Designing a minibinder against a bracovirus tyrosine phosphatase

The target is probable tyrosine phosphatase protein H4 from Microplitis demolitor bracovirus.

Target sequence: MEINKFICSQGPKKNSCEDFWRMVLEQESCIIVSLTETDDEDQVCYEYWVKEEDYELAFGRYVVKTLEIIEESSFTRTRLRLTDVSSDTSREIHHFWYPHWSDYGNPTNPAEILNLISKVNQKRKEMKKTADSQPGPIVVHCSAGIGRTGTFCTIDNALSQLRKEQTVCLPQTVLKIQKSKI

Starting binder sequence: GIRLILPPKTQRKLRNRANADRAERHFMTWAVRHEELVRNGASPDSIATALNQVNIRGAIYDRKVARARQ

Computed backbone of the complex, before any changes:
């Protein structure tokens, strides 16, 4: 179990996008998972990044440029460049957008969630191999609440435990794995 | 801080929604675990155990959703 793997956040509002990007930069996060749609009326989650390649948005001193959009079968990956213009520093951010989490009635598709989590973890593993230091926590957010965010993190933890148990399930005596903080 | 007092009917709706959300979390956790086990060709006993939990948690989730819709 990886300690401090996630930051669980609410979706940014129109008046908090600068604070959101400040947090991403200060925490040294390089991966964002968004589990919600966006709208320009700020009722769900404000459009805090641009959905067109080579365009950018500015939120105070932070500039967010969309470098590359890759449509996967059930989610969108976007490579972003976050620039703090006050210090002229930049970081590449990998954004995973899954807006299909159902509200009320229909279960969310578990295969799609498994695929998303697997791709997020693959990217984090790649970053750990190439970074001089550990990457910062993965930022996960949904709309106004943190329910979907908590469930996403819980599923990831359960999958991590399951994969360890599959590796050592023949021998008993696997030490209890400490729960991650949420 | 200042706390707004919500009407009793609104408080019940929020409680019922929270209960449904918690049930969804349990259900989805087992559903994704089951999917992983199937994909990896786990033992039939492991797959059957996970599927049983999916069915139990699914039934609970269905009841909580039905209550939240009232």

All structures and outcomes here are computed predictions, not measurements, and real binding may differ.

Problem: The parent, meaning the best design so far, is initially the starting binder. What does R25L do in its first helix?

Solution: Predicted affinity decreases, and the change is dropped. Binder R25 lies against target G150, T151 and T154, and hydrogen-bonds to T151 and the G147 backbone. With leucine, the binder cannot be placed reliably. A shorter, branched side chain may fit this site poorly.

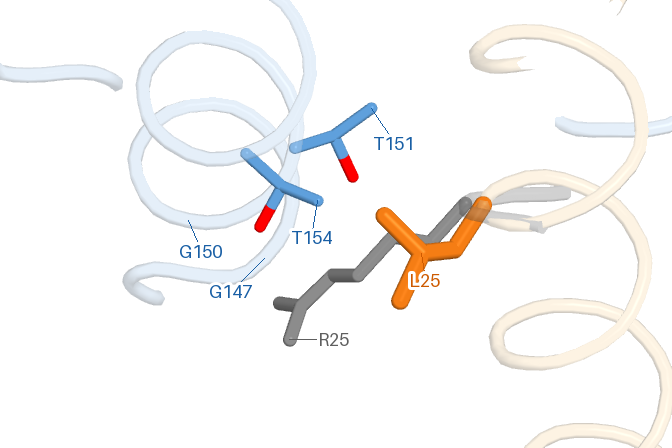
R25L beside target G147, G150, T151 and T154, with the old side chain gray, the new one orange and target residues blue. Dashes in these pictures mark polar contacts in a single prediction; the discussion ignores those that don't recur across predictions.

Problem: How does A20V+R25M+H26Y, all in the first helix, compare with the parent?

Solution: Computed binding goes up greatly, and this mutant becomes the parent. Binder M25 gives up arginine's hydrogen bonds but stays against target T151 and T154, suggesting that a long, unbranched chain suffices. Binder positions 20 and 26 make no consistent contact before or after. Elsewhere, binder M28 gains target P107 and T151, and binder Y61 also reaches P107. No single change can be credited.

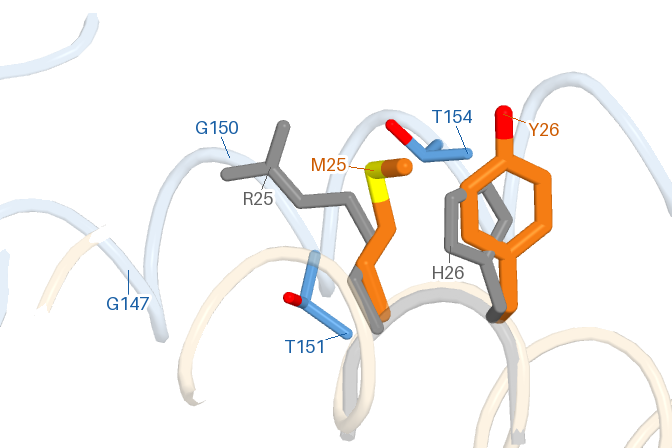
R25M+H26Y with target G147, G150, T151 and T154.

Problem: What follows from T29L, one turn further along the helix?

Solution: Predicted affinity decreases sharply, so threonine stays. Binder T29 only grazes target T154, I155 and A158, yet leucine leaves no dependable binding arrangement. There is probably little room for a larger residue against this target helix.

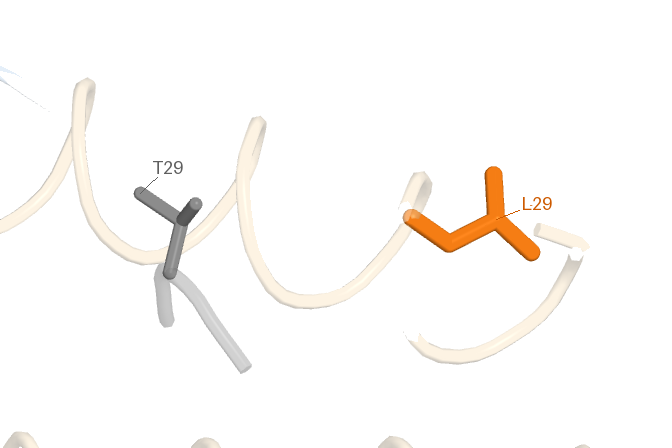
T29L, with the parent superimposed on the mutant.

Problem: What is the effect of M25R+Q53R+A59P, which spans both binder helices?

Solution: The combination is predicted to be strongly deleterious and is discarded. Binder M25 rests on target T151 and T154, while binder Q53 and A59 have no regular partners. The mutant's placement is uncertain. Losing methionine may matter, or proline may disrupt the second helix, but the causes cannot be separated.

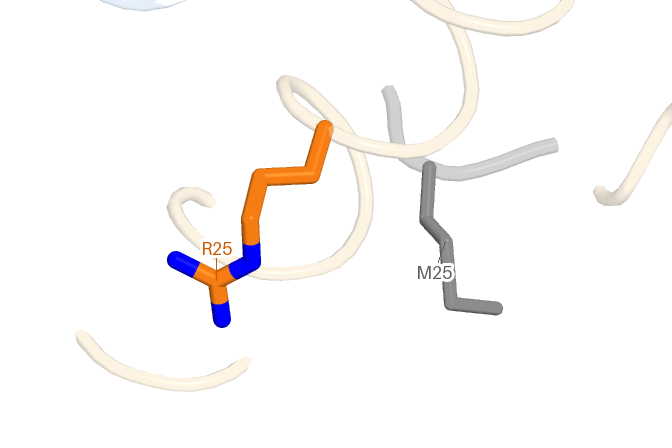
M25R, with the parent overlaid on the mutant.

Problem: How does M28H fare in the first helix?

Solution: Computed binding goes down steeply, and the parent stands. Binder M28 nestles among target P107, T108, P110, I113 and T151, whereas histidine yields no convincing complex. This largely nonpolar patch likely suits a flexible, greasy chain better than a polar ring.

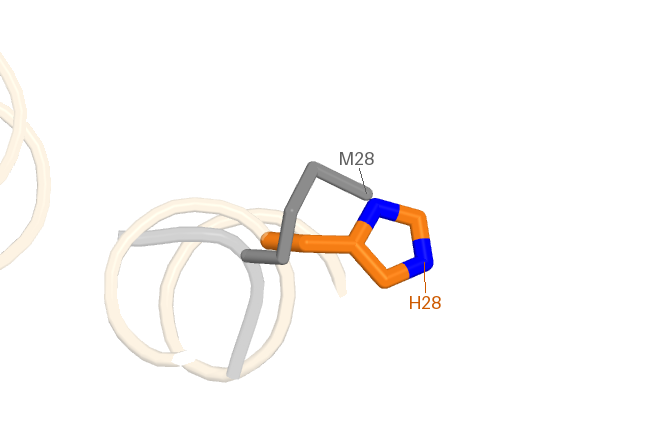
M28H, with the parent aligned to the mutant.

Problem: What happens with F27I+M28V+R69V?

Solution: There is a large decrease in predicted affinity, and the changes are dropped. The binder sits differently: its position 27 moves from target P107 to A158, L159, L162, V168 and L170. Binder V28 keeps target P110 and I113 but trades P107, T108 and T151 for L114 and I155. In the second helix, position 69 loses a faint contact with target Y104. New hydrophobic contacts apparently need not make up for the original fit.

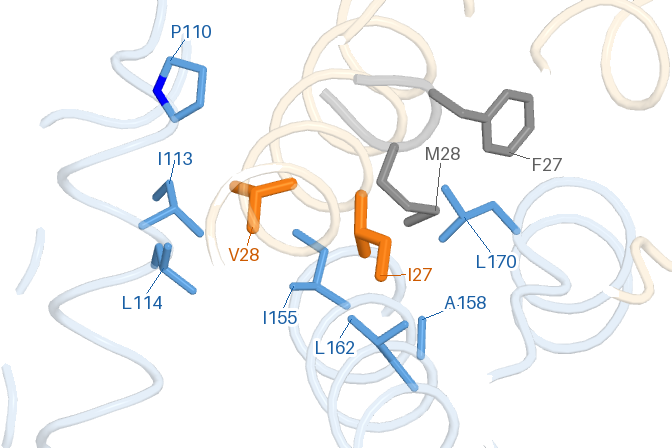
F27I+M28V, with the parent overlaid, beside target P110, I113, L114, I155, A158, L162 and L170.

Problem: R17S+M28T+Y61S introduces small hydroxyl-bearing side chains. What results?

Solution: Computed binding goes far down, so the parent is retained. Binder position 17 loses its salt bridge to target D103. Position 61, in the second helix, loses target P107 and a hydrogen bond to the G105 backbone. The binder shifts, putting its T28 against target P110, I113, L114 and I155. Together, the changes seem to release the target loop around P107.

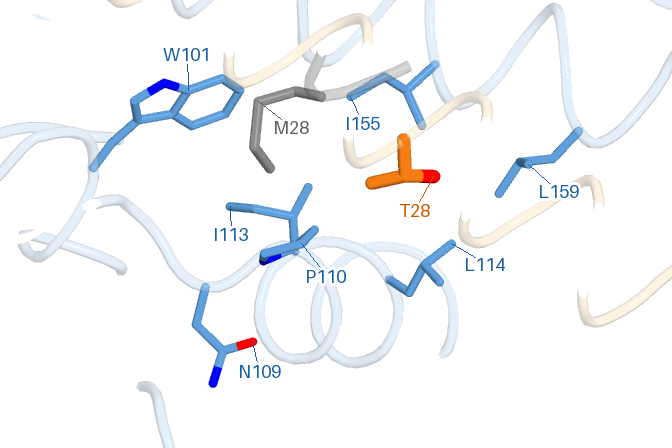
M28T with target W101, N109, P110, I113, L114, I155 and L159.

Problem: What does E24Y do in the first helix?

Solution: It is predicted to be highly deleterious and is not kept. Like glutamate, binder Y24 hydrogen-bonds to target W101 and touches P107, and it adds packing with W101 and N106 and a bond to the N106 backbone. Other contacts appear too, but binder M28 loses target P110 and binder Y61 loses target P107. The ring may gain its own contacts at the expense of more useful ones.

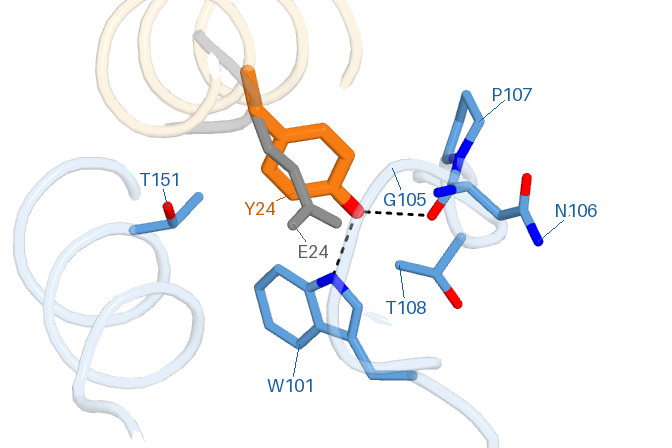
E24Y with target W101, G105, N106, P107, T108 and T151.

Problem: How does the parent respond to T29W?

Solution: Predicted affinity decreases greatly, and binder T29 remains. Its light contact with target T154, I155 and A158 gives way to an unresolved complex. Tryptophan thus behaves like leucine, supporting the inference that space here is tight.

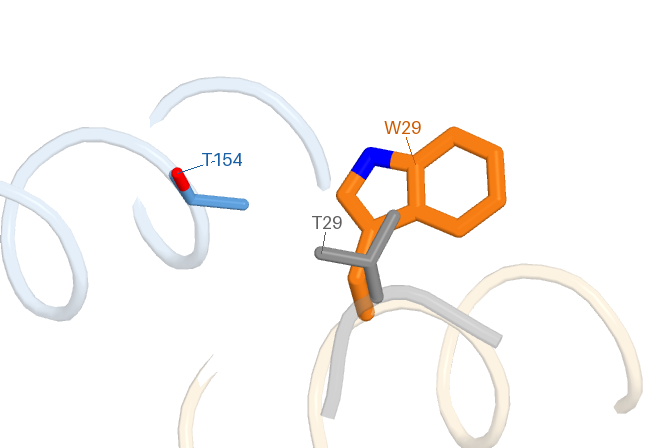
T29W near target T154, with the parent superimposed on the mutant.

Problem: What comes of M25S+T29M+Y61M?

Solution: Computed binding goes down markedly, and the mutant is set aside. In the parent, M25 and T29 face the target helix around T154, while binder Y61 holds target G105 and P107. No trustworthy arrangement survives the changes. Crowding at binder position 29 is plausible, though either other change could contribute.

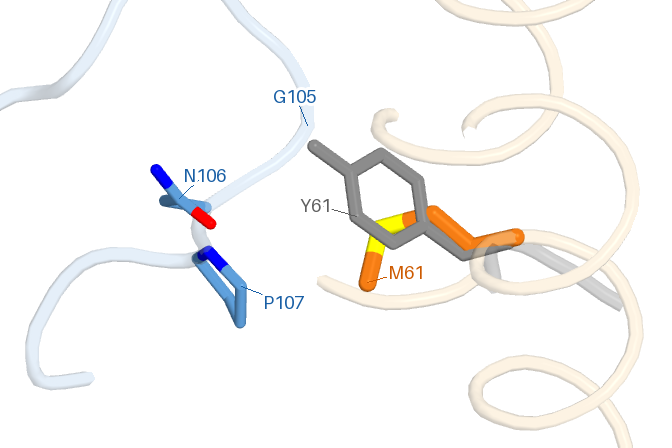
Y61M with target G105, N106 and P107.

Problem: What is the effect of E36Y, near the end of the first helix?

Solution: Predicted affinity increases slightly, making this the parent. Binder E36 lies against target L159 and L162 and forms a salt bridge with R163. Tyrosine loses the charge pairing but touches all of these and adds target L114. An aromatic ring may cover this leucine-rich surface a little better.

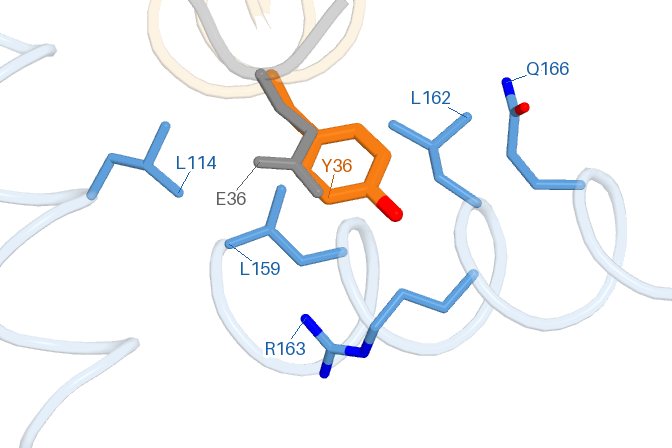
E36Y with target L114, L159, L162, R163 and Q166.

Problem: How does R33V, one turn earlier, fare?

Solution: The change is predicted to be beneficial and is carried forward. Binder R33 leans on target A158 and L162, while valine only skims A158, L159, L162 and L175. However, binder T29 now meets target I155 and L170, and binder W30 gains target V168, although binder M28 loses target P110. Removing a long, charged chain may let its neighbors settle onto the nonpolar surface.

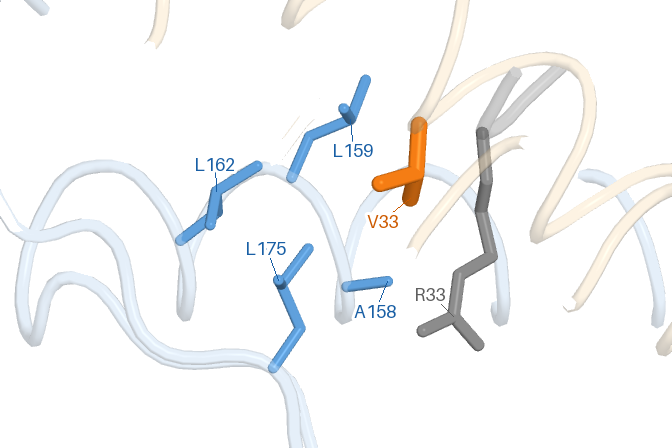
R33V with target A158, L159, L162 and L175.

Problem: What does K13Y+H34Y+A48E do?

Solution: Computed binding is essentially unchanged, and the parent stays. None of these binder positions has a lasting contact beforehand, and afterward only Y13 brushes target Y104. Contacts added elsewhere, including binder D21 with target G147, bring no clear benefit.

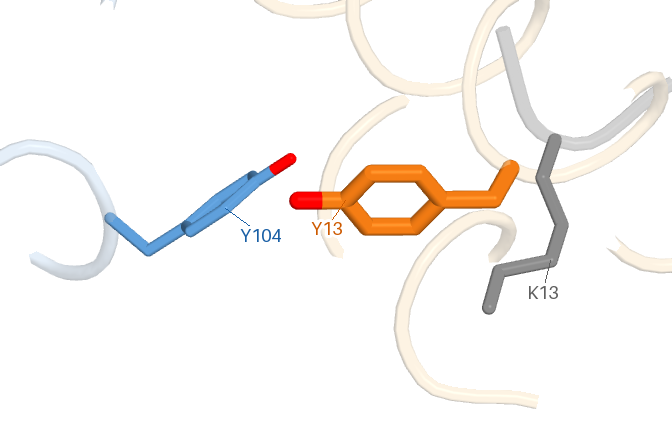
K13Y with target Y104.

Problem: What follows from S46T in the second helix?

Solution: It is predicted to be neutral and is not adopted. Binder S46 lies at the fringe of target L175, K176 and I177, and threonine's extra methyl group comes with firmer contact to L175 and I177. Some contacts form at target W101 and Y104, while binder W30 loses target V168, so the effects may cancel.

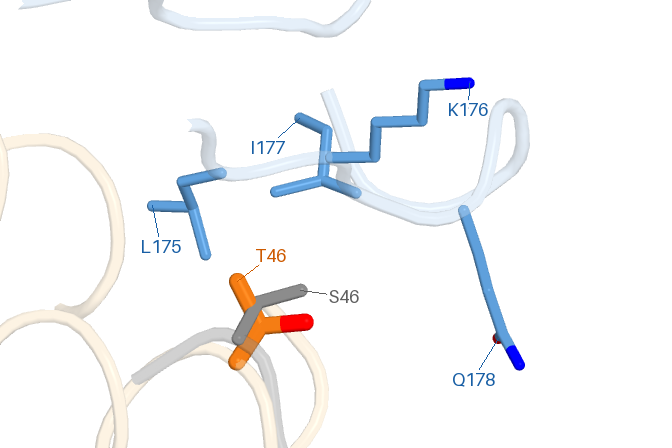
S46T with target L175, K176, I177 and Q178.

Problem: How does R17Q+Y36E+Q53R compare with the parent?

Solution: Predicted affinity holds about level, so the parent is kept. Binder E36 recovers the salt bridge to target R163 but gives up L114 and L162. Binder position 17 loses marginal contacts with target D103 and Y104, and position 53 exchanges its hydrogen bond to target T173 for a glancing touch on V168. This fits a small advantage for tyrosine at 36, though compensation among the changes is possible.

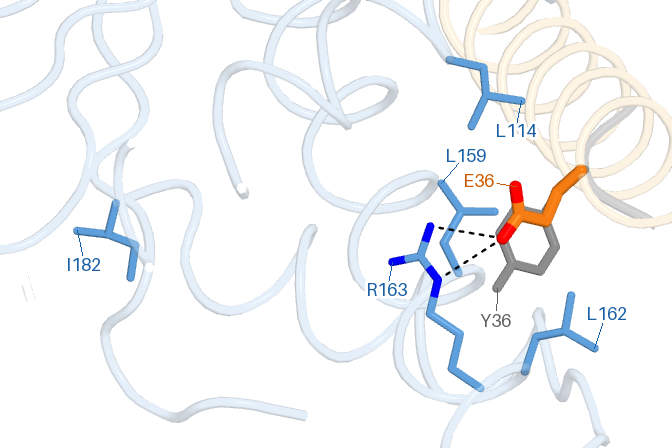
Y36E with target L114, L159, L162, R163 and I182.

Problem: What happens with E35V in the first helix?

Solution: Computed binding hardly moves, and glutamate stays. Valine retains target A111 and L114 and adds P110. Binder R39 loses its hydrogen bond to the target A111 backbone, while binder R57 gains one to target Q172. Negative charge at binder position 35 appears dispensable.

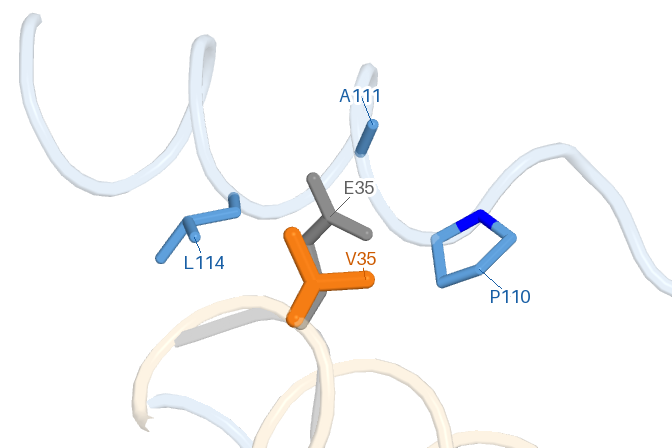
E35V with target P110, A111 and L114.

Problem: What is the result of W30T+V32L+Q53H?

Solution: The mutant is predicted to be severely deleterious and is rejected. In the parent, W30 spreads over target V168, L170, T173 and L175. Binder V32 fits among target P110, I113, L114 and I155, and binder Q53 hydrogen-bonds to target T173. The mutant finds no well-defined placement. Threonine may leave a hydrophobic patch uncovered, and leucine may overfill valine's site.

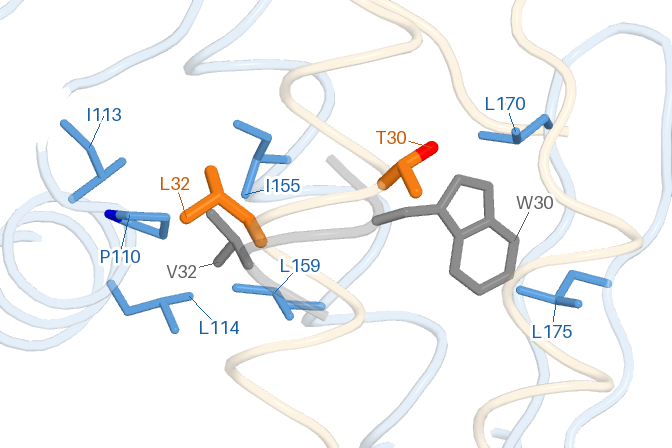
W30T+V32L with target P110, I113, L114, I155, L159, L170 and L175.

Problem: What does Q53H do alone?

Solution: Predicted affinity is about the same, and the parent remains. Histidine stays against target T173 without the hydrogen bond, which therefore seems to contribute little. This points to W30T, V32L or both as the likely source of the preceding loss.

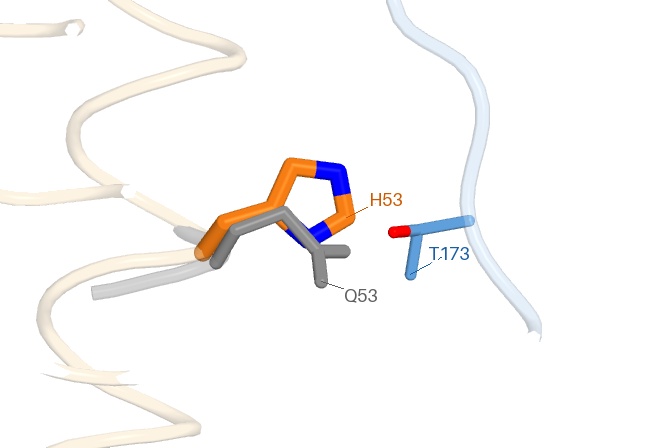
Q53H with target T173.

The best design overall carries A20V+R25M+H26Y+R33V+E36Y. Its predicted affinity is far above that of the starting binder, and its interface is modelled with confidence.

Final sequence: GIRLILPPKTQRKLRNRANVDRAEMYFMTWAVVHEYLVRNGASPDSIATALNQVNIRGAIYDRKVARARQ

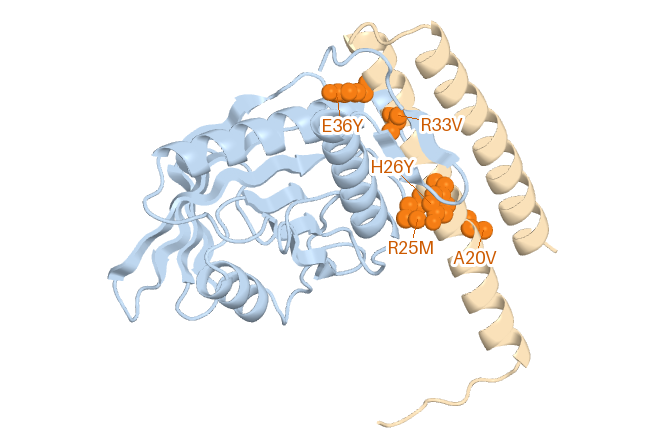
The whole final complex, with the target pale blue, the binder pale orange and side chains that differ from the start as orange spheres.

The predictions favor a mostly hydrophobic first helix as the core of the interface. Long, flexible methionines suit binder position 25, against target T151 and T154, and position 28, against target P107, T108 and T151. Binder Y26 covers target L170 and P171, and binder W30 covers the strand residues from target V168 to L175. Compact side chains appear to suit binder positions 29, 32 and 33, and tyrosine at 36 adds a slight advantage. The evidence for M25, Y26, W30 and V32 rests largely on combined changes.

Around this core, the favored design holds a target loop, with binder E24 hydrogen-bonded to target W101 and the rings of binder F27 and Y61 against target P107. Binder positions 35, 46 and 53 tolerate the single changes tried. The predictions argue against tyrosine at binder position 24, leucine at 25, histidine at 28 and bulk at 29, and against combinations that shorten M28 or replace W30 and V32 together.